# Shaping a minibinder against RecX

The target is the regulatory protein RecX from Chlorobium phaeobacteroides. The site is a largely helical surface where exposed hydrophobic side chains lie among charged ones. All structures here are computed, and every shift in binding is a prediction, not a measurement.

Target sequence: MADTDDKKAFDLAIRLLGEREHSRKEIITKLERRKFSEAAIDKTLERLDQLGLIDDRSFAEHFVGSRSRKKPSGKYKLRYELFQKGISETIIDEILSDYDSSAHCLDAAMKKFPFLKGDDHYKRKKLYAFLANRGFDSHSIRETLDQIFRS

Starting minibinder, 90 residues: MSERERRYKRPRLKRMLAYVMVEVGVEPDVIRTIAEAIDDEELLARLLRELLEKVRDNPDGRKALAAFADFLGTVNPEMGREFAEALRRA

Folding the sequences together gives this model.
Amino acid sequence: MADTDDKKAFDLAIRLLGEREHSRKEIITKLERRKFSEAAIDKTLERLDQLGLIDDRSFAEHFVGSRSRKKPSGKYKLRYELFQKGISETIIDEILSDYDSSAHCLDAAMKKFPFLKGDDHYKRKKLYAFLANRGFDSHSIRETLDQIFRS
Amino acid sequence: MSERERRYKRPRLKRMLAYVMVEVGVEPDVIRTIAEAIDDEELLARLLRELLEKVRDNPDGRKALAAFADFLGTVNPEMGREFAEALRRA
């Protein structure tokens, strides 16, 4: 019984990882939902670690990279989302230490700007709200808007 | 393909190969060689041949192998083409 449950837990984890990279917390949560024992889950995680098939630092790096290409976001939002994925504060701090907020803020603004309508005052107000909702800090936002709307 | 692009794709190759092995029903002790196989074309070719022998009558395994062949082709085009052809024949 224990060997069968251990194999089922491991096989499920491998199938999950075949679909996409997962954080450690995501694997634990999904195995718990399938009612695997703590022992089976722990053994599965140990094997995944040994095989190099889970790595929260790699997960976080790829998450930030993918988000930056598809939907550039500020540090406030990235930190919240990584925390929800179970990524440790130490890893989050390290990953975001090299994150160029101003460059990504400008990138997000340049993608949104062509779709804005109205005069410059209205566009500036709408773009500020958009960038704030994306989690950018006020300094990065103001710097970006000053570049786009220089008079 | 550059060496940097190969290293970037290496973790995904490893996950996909492990997934294929589970779907085909290969024993877990073979999984330890996955990291070695990704970096050794002869070892990978032997492993893939073994997987092909076990995929007959296994639609999920066959689907997993097809996806692996497609991704392998982005890293090693010659091997990806050869494996895709071998899979069609199996």

In the binder's helix 1, Ala18, Tyr19 and Val22 cover the target's Asp11, Ile14, Arg15 and Gly18. From helix 2, Ile31 meets target Phe10 and Leu51. Note that both chains have an Arg15. Each trial changes the best binder so far, which we call the reference.

## The middle of helix 1 and its neighbours

Trial 1 makes K14Q and Y19W in helix 1, where Lys14 rests on target Leu53 and Tyr19 on target Arg15 and Gly18. If we introduce both, what we see is tighter predicted binding, and both carry forward. Gln14 only grazes Leu53, while Trp19 keeps the tyrosine's partners. The broader ring may cover them better, but we cannot separate the two changes.

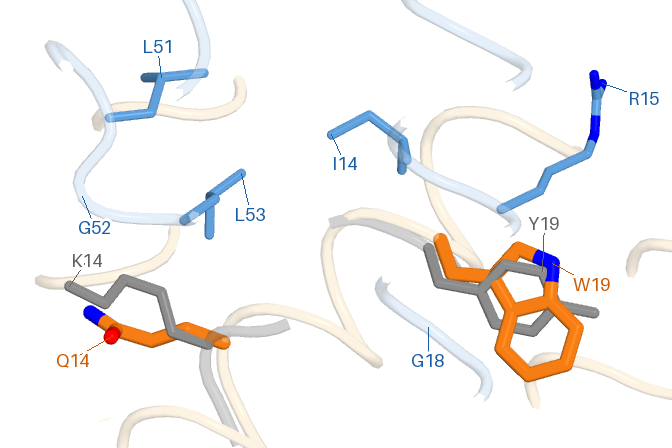
Y19W and K14Q near target Ile14, Arg15, Gly18 and Leu53, with old side chains gray, new ones orange and target residues blue. Only one of the repeated predictions is pictured each time, with dashes for its possible hydrogen bonds; the discussion ignores those that don't recur across predictions.

Trial 2 combines Y8W, W19Y and I31L. Tyr8 brushes target His62, Trp19 covers target Arg15 and Gly18, and Ile31 meets target Leu51. The predicted binding call is a large loss. The binder cannot be placed reliably, so no contacts explain why such conservative changes cost so much.

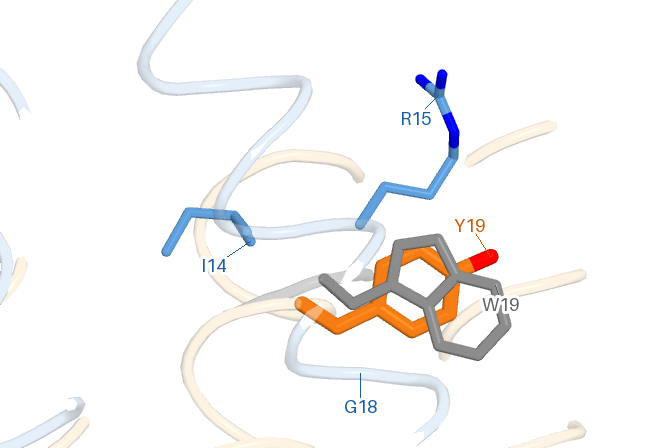
W19Y beside target Ile14, Arg15 and Gly18.

Trial 3 joins W19Y to R12M and P28E. Arg12 has no lasting partner, while Pro28, in helix 2, sits against target Phe10 and Arg47. With these applied, binding is expected to be greatly reduced. No dependable pose emerges; disturbing the packing of both helices is one possible cause.

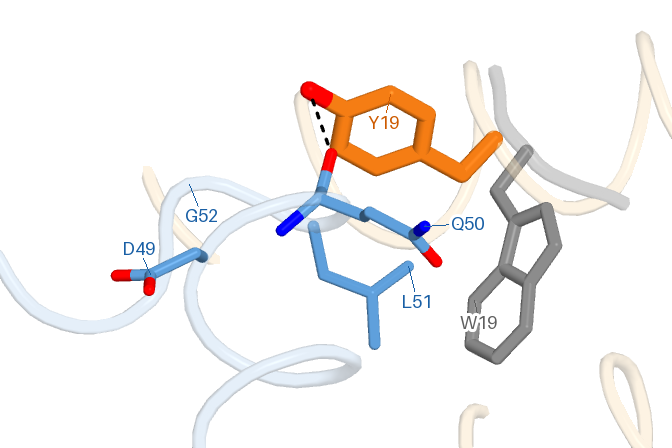
W19Y near target Asp49, Gln50 and Leu51, with the old binder overlaid on the new pose.

Trial 4 makes R15D, W19Q and I31Q. Besides altering the Trp19 and Ile31 contacts, it replaces binder Arg15, which lies along target Leu17 and Glu21 and hydrogen-bonds to the Leu17 backbone. The variant's affinity is estimated to be far below the reference's. Its placement is uncertain, but aspartate could repel Glu21, and the glutamines offer less hydrophobic surface.

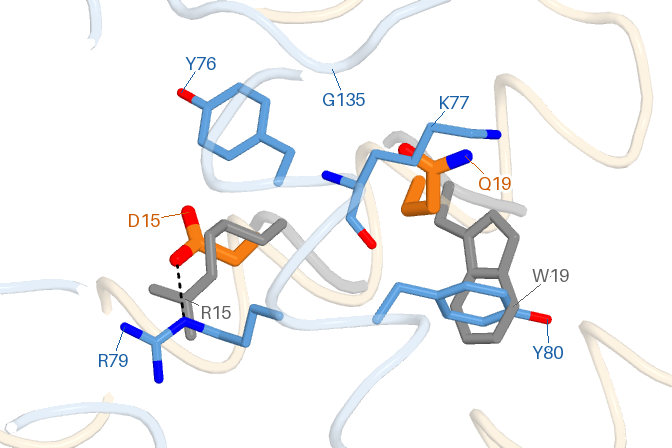
W19Q and R15D near target Tyr76, Lys77 and Tyr80, with the old binder overlaid on the new pose.

Trial 5 brings Y8T, A18W and W19Y, changing both rings seen earlier along with Ala18, which sits against target Ile14. Here the changes sharply lower predicted binding, leaving no trustworthy pose. Tryptophan may be too bulky for the space alanine occupies.

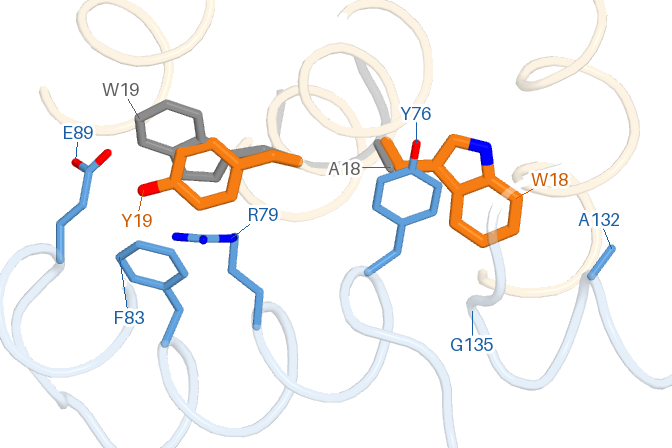
W19Y and A18W near target Tyr76, Arg79 and Phe83, with the old binder overlaid on the new pose.

Trial 6 makes Y8Q, V22G and E23D. Tyr8 skims target His62, Val22 contacts target Asp11 and Ile14, and Glu23 forms a salt bridge with target Arg15. If we introduce these, we see much looser predicted binding and no settled pose. Glycine plausibly removes packing and weakens the helix, while the shorter aspartate may miss its partner.

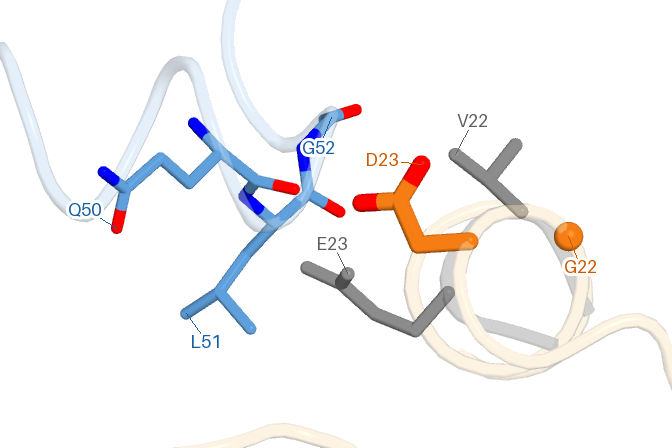
E23D and V22G near target Gln50, Leu51 and Gly52, with the old binder overlaid on the new pose.

## Helices 1 and 2 around target Ile14 and Arg47

Trial 7 combines A18Y, P28D and R32Q. Ala18 meets target Ile14, Pro28 meets target Phe10 and Arg47, and Arg32 grazes target Gln50 and Leu51. The computed binding call is a loss. Tyr18 spreads over target Ile14, Leu51 and Leu53, Gln32 rests on Leu51, and Asp28 bridges to target Lys7 and Arg47. However, Asp28 also approaches the target's like-charged Asp11, and binder Ile31 loses Leu51. These costs may outweigh the added contacts.

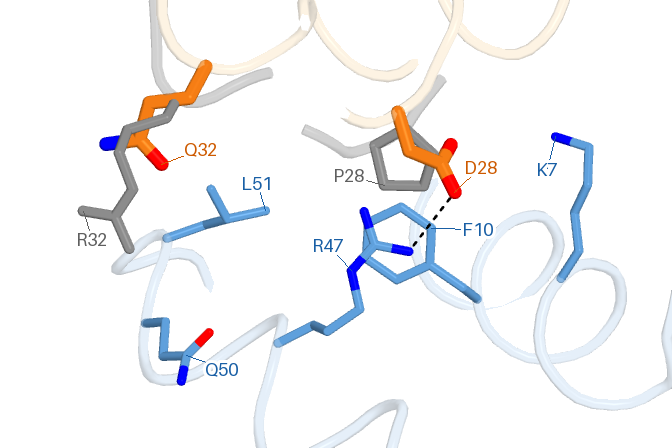
P28D and R32Q among target Lys7, Phe10, Arg47, Gln50 and Leu51.

Trial 8 makes just R12M and W19Y, replacing the unpartnered Arg12 and the ring over target Arg15 and Gly18. With this pair applied, modelled binding is greatly reduced, and the pose is unresolved. The loss in trial 3 therefore does not require P28E, though its cause remains unexplained.

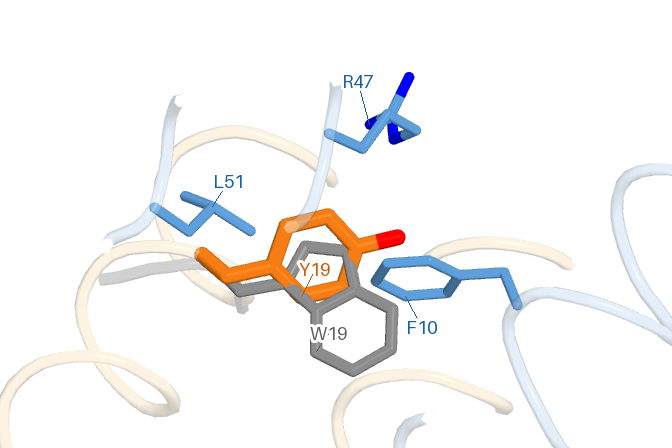
W19Y near target Phe10, Arg47 and Leu51, with the old binder overlaid on the new pose.

Trial 9 makes M16S, A18W, V22K and R32S. Ala18 and Val22 share target Ile14, while Met16 lightly touches target Gly18 and Arg32 skims target Gln50 and Leu51. Affinity is estimated to be far lower than the reference's, with no reliable placement. Bulk and charge beside Ile14 are reasonable suspects.

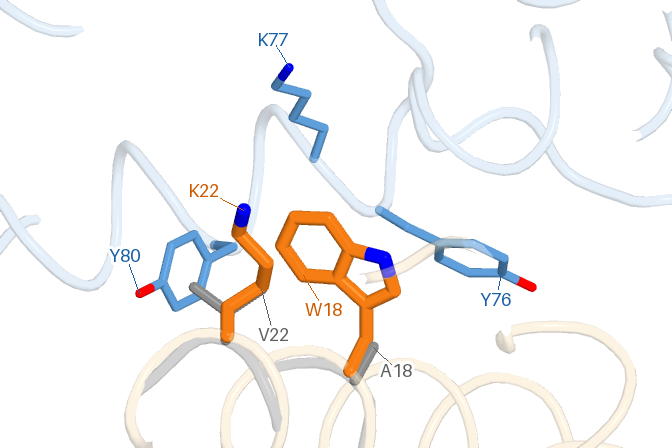
A18W and V22K near target Tyr76, Lys77 and Tyr80, with the old binder overlaid on the new pose.

Trial 10 combines P11K, W19Y, P28E and I31L. Pro11, in helix 1, has no stable contact; the others cover target Arg15, Gly18, Phe10, Arg47 and Leu51. Here the changes raise predicted binding, and all four enter the reference.

Lys11 forms a salt bridge with target Asp55 and leans on target Ser58, while Glu28 pairs with Arg47. Tyr19 covers target Ile14 and Arg15, and Leu31 reaches both Phe10 and Leu51. Only P11K is absent from the earlier losses, and replacing proline may also steady the helix, but this trial does not isolate it.

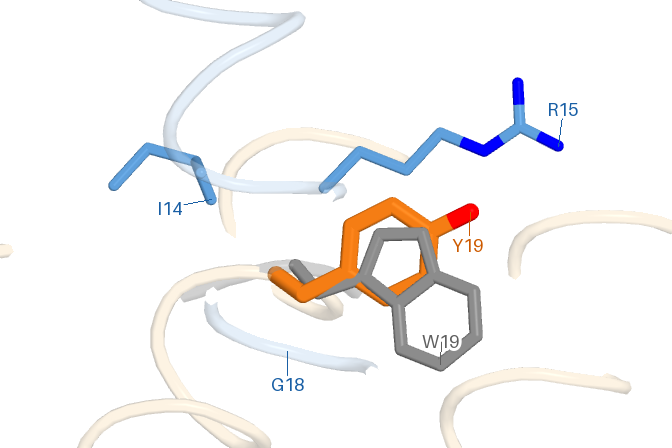
W19Y with target Ile14, Arg15 and Gly18.

Trial 11 makes Y19H, V22R and E28W. Tyr19 and Val22 flank target Ile14, and Glu28 pairs with target Arg47. If we introduce these, we see far looser predicted binding. Without a credible pose, we can only suggest that a more polar ring and a long, charged side chain suit Ile14 poorly.

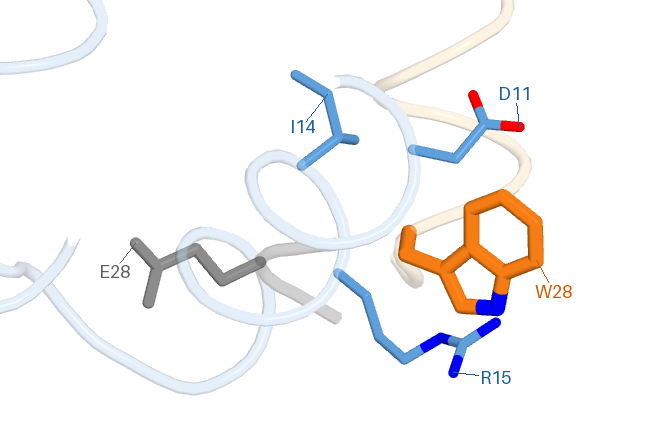
E28W near target Asp11, Ile14 and Arg15, with the old binder overlaid on the new pose.

## The early turns of helix 1 and the charged rim

Trial 12 makes K11E, Y19R and E28P, replacing the partners of target Asp55 and Arg47 and the ring on target Ile14. The predicted call is a large loss. Glu11 hydrogen-bonds to target Ser58 but lies near target Glu21, Arg19 bridges to target Glu19, and Pro28 returns to target Phe10 and Arg47. Repulsion from Glu21, together with the lost salt bridges, probably outweighs the gains.

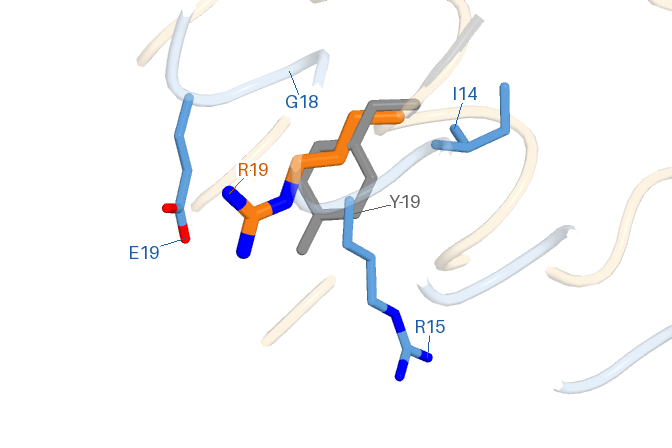
Y19R with target Ile14, Arg15, Gly18 and Glu19.

Trial 13 combines Y8W, R12M and R32A. Tyr8 now rests on target His62, Arg12 still lacks a partner, and Arg32 brushes target Gln50 and Leu51. With these applied, binding is predicted to be enhanced, and all three are kept.

Trp8 lies against His62 and target Glu21, hydrogen-bonding to the latter, and Met12 covers target Gly18 and Arg20. Binder Arg15 gains a salt bridge with Glu21 and moves its backbone hydrogen bond from target Leu17 to Leu53. This wider network likely helps. Notice that Y8W and R12M both appeared in losing variants: context matters.

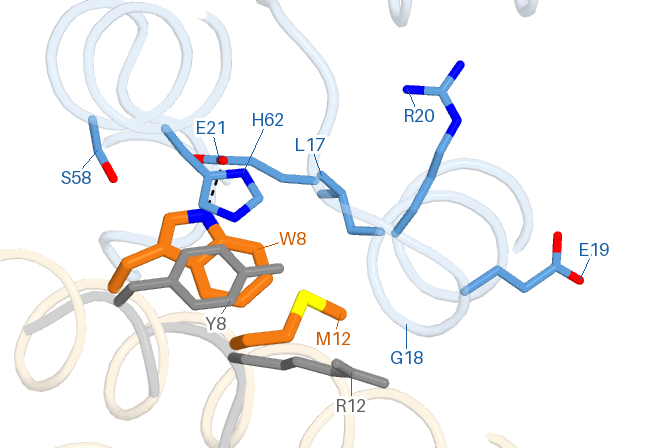
Y8W and R12M among target Gly18, Arg20, Glu21 and His62.

Trial 14 makes R4Y, W8Y, Y19Q and V22Y along helix 1. Arg4 touches target Glu61, Trp8 holds target Glu21 and His62, and Tyr19 and Val22 cover target Ile14. Here the changes steeply lower computed binding. The pose is indeterminate, though losing the ring at 19 while enlarging 22 could spoil the central fit.

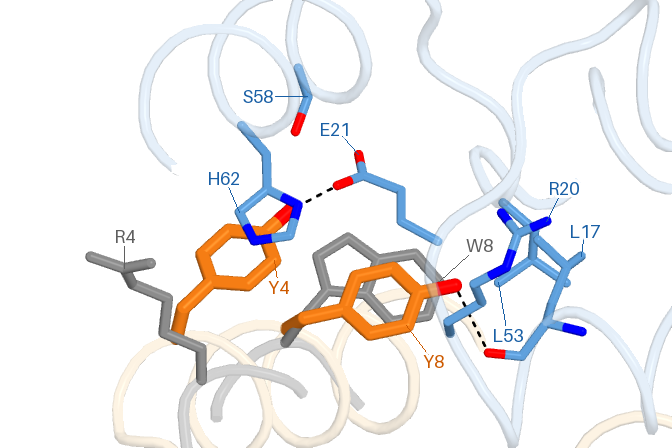
W8Y and R4Y near target Glu21, Ser58 and His62, with the old binder overlaid on the new pose.

Trial 15 makes R4H, Q14V and V22H. Arg4 contacts target Glu61, Gln14 grazes target Leu51 and Leu53, and Val22 meets target Asp11 and Ile14. If we introduce these, predicted binding stays about level, and the reference stands. His4 and Val14 make only glancing contact. His22 lies on target Phe10 and Ile14 and hydrogen-bonds to Asp11, perhaps offsetting binder Ala18's lost contact with Ile14.

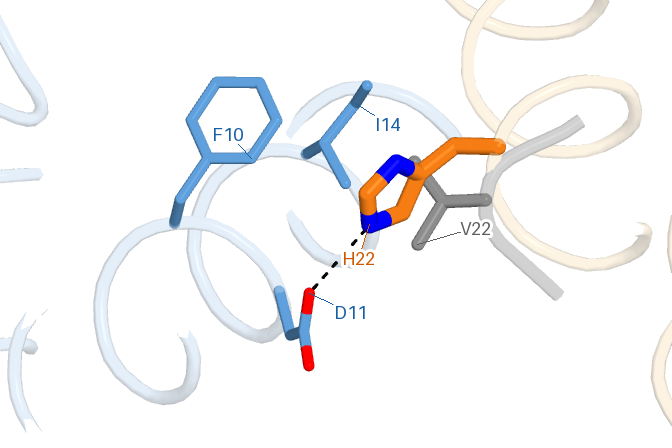
V22H with target Phe10, Asp11 and Ile14.

Trial 16 pairs R4N with E28W, changing the partners of target Glu61 and Arg47. The computed call is essentially no change, so neither is kept. Asn4 has no steady contact, and Trp28 lies against Arg47. Aromatic packing on arginine may substitute for the salt bridge.

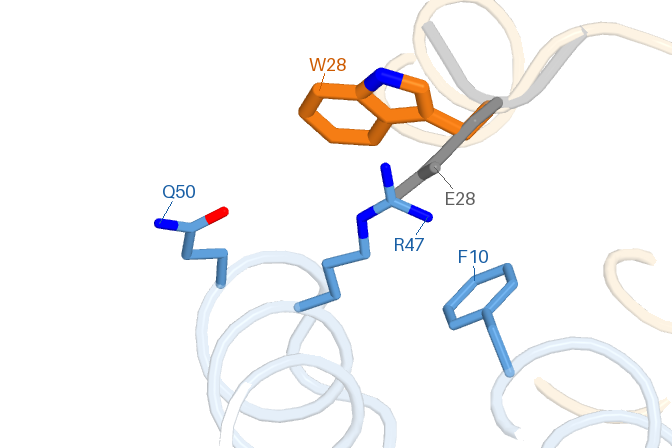
E28W with target Phe10, Arg47 and Gln50.

Trial 17 makes R15Y, Y19W and E28Q. Binder Arg15 engages target Leu17, Glu21 and Leu53, Tyr19 covers target Ile14 and Arg15, and Glu28 pairs with target Arg47. With these applied, expected binding is greatly reduced, and no firm pose remains. Since Trp19 and an uncharged residue 28 have each been tolerated, losing the arginine is the likeliest cause.

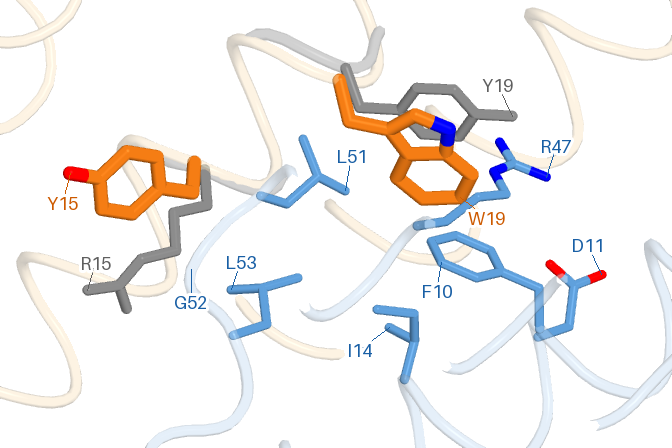
R15Y and Y19W near target Phe10, Ile14 and Leu53, with the old binder overlaid on the new pose.

Trial 18 combines W8Y, K11A and Y19R, at residues whose target partners include Glu21, Asp55 and Ile14, respectively. Affinity is estimated to be close to that of the reference, which stays. Tyr8 keeps the packing without the hydrogen bond, and the salt bridges from positions 11 and 28 disappear. In possible compensation, Arg19 pairs with target Glu19 and hydrogen-bonds to the target's Arg15 backbone, while binder Arg4 and Arg7 bridge to target Glu61.

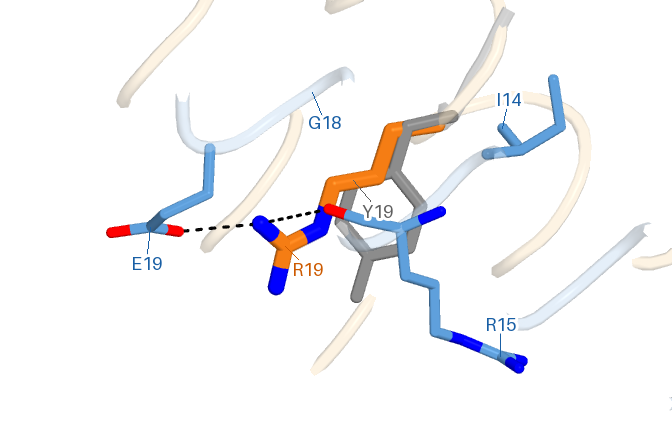
Y19R beside target Ile14, Arg15, Gly18 and Glu19.

## Behind the interface

Trial 19 makes V30G, L47K and D60E in helices 2, 3 and 4, at positions with no persistent target contact. Here the changes slightly raise predicted binding and are kept. The new residues also stay clear of steady contact, so the interface does not explain this small gain.

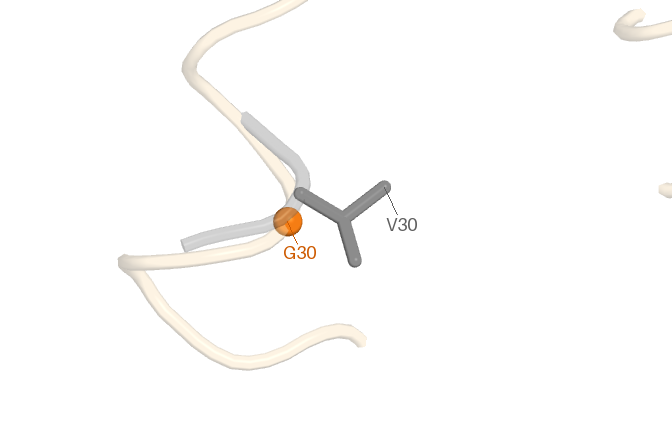
V30G, with no target residue near enough to draw.

## What RecX wants from a binder

The best design is that of trial 19, predicted to bind far better than the start. It carries Y8W, P11K, R12M, K14Q, P28E, V30G, I31L, R32A, L47K and D60E, with position 19 back at tyrosine.

Final sequence: MSERERRWKRKMLQRMLAYVMVEVGVEEDGLATIAEAIDDEELLARKLRELLEKVRDNPEGRKALAAFADFLGTVNPEMGREFAEALRRA

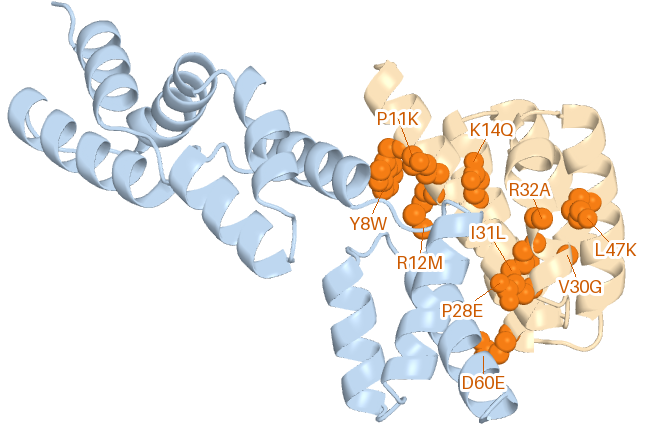
The final complex, with the target pale blue, the binder pale orange and side chains that differ from the start as orange spheres.

Because changes always come in groups, these preferences are inferences. At the centre, the predictions favor binder Arg15 against target Glu21 and the Leu53 backbone, with a small Ala18, an aromatic Tyr19 and a compact Val22 around target Ile14. Arginine at 19 and histidine at 22 are tolerated in some combinations.

Earlier in helix 1, they favor an aromatic residue at 8 against target Glu21 and His62, methionine at 12 over target Gly18 and Arg20, and lysine at 11 near target Asp55, although alanine can serve there. In helix 2, they favor hydrophobic Leu31 on target Phe10 and Leu51, and glutamate or tryptophan at 28 against target Arg47.

The predictions disfavor combinations that replace binder Arg15, put a large ring at 18, an acid at 11 or glutamine at 19, or give position 22 glycine, tyrosine or a long, positively charged side chain.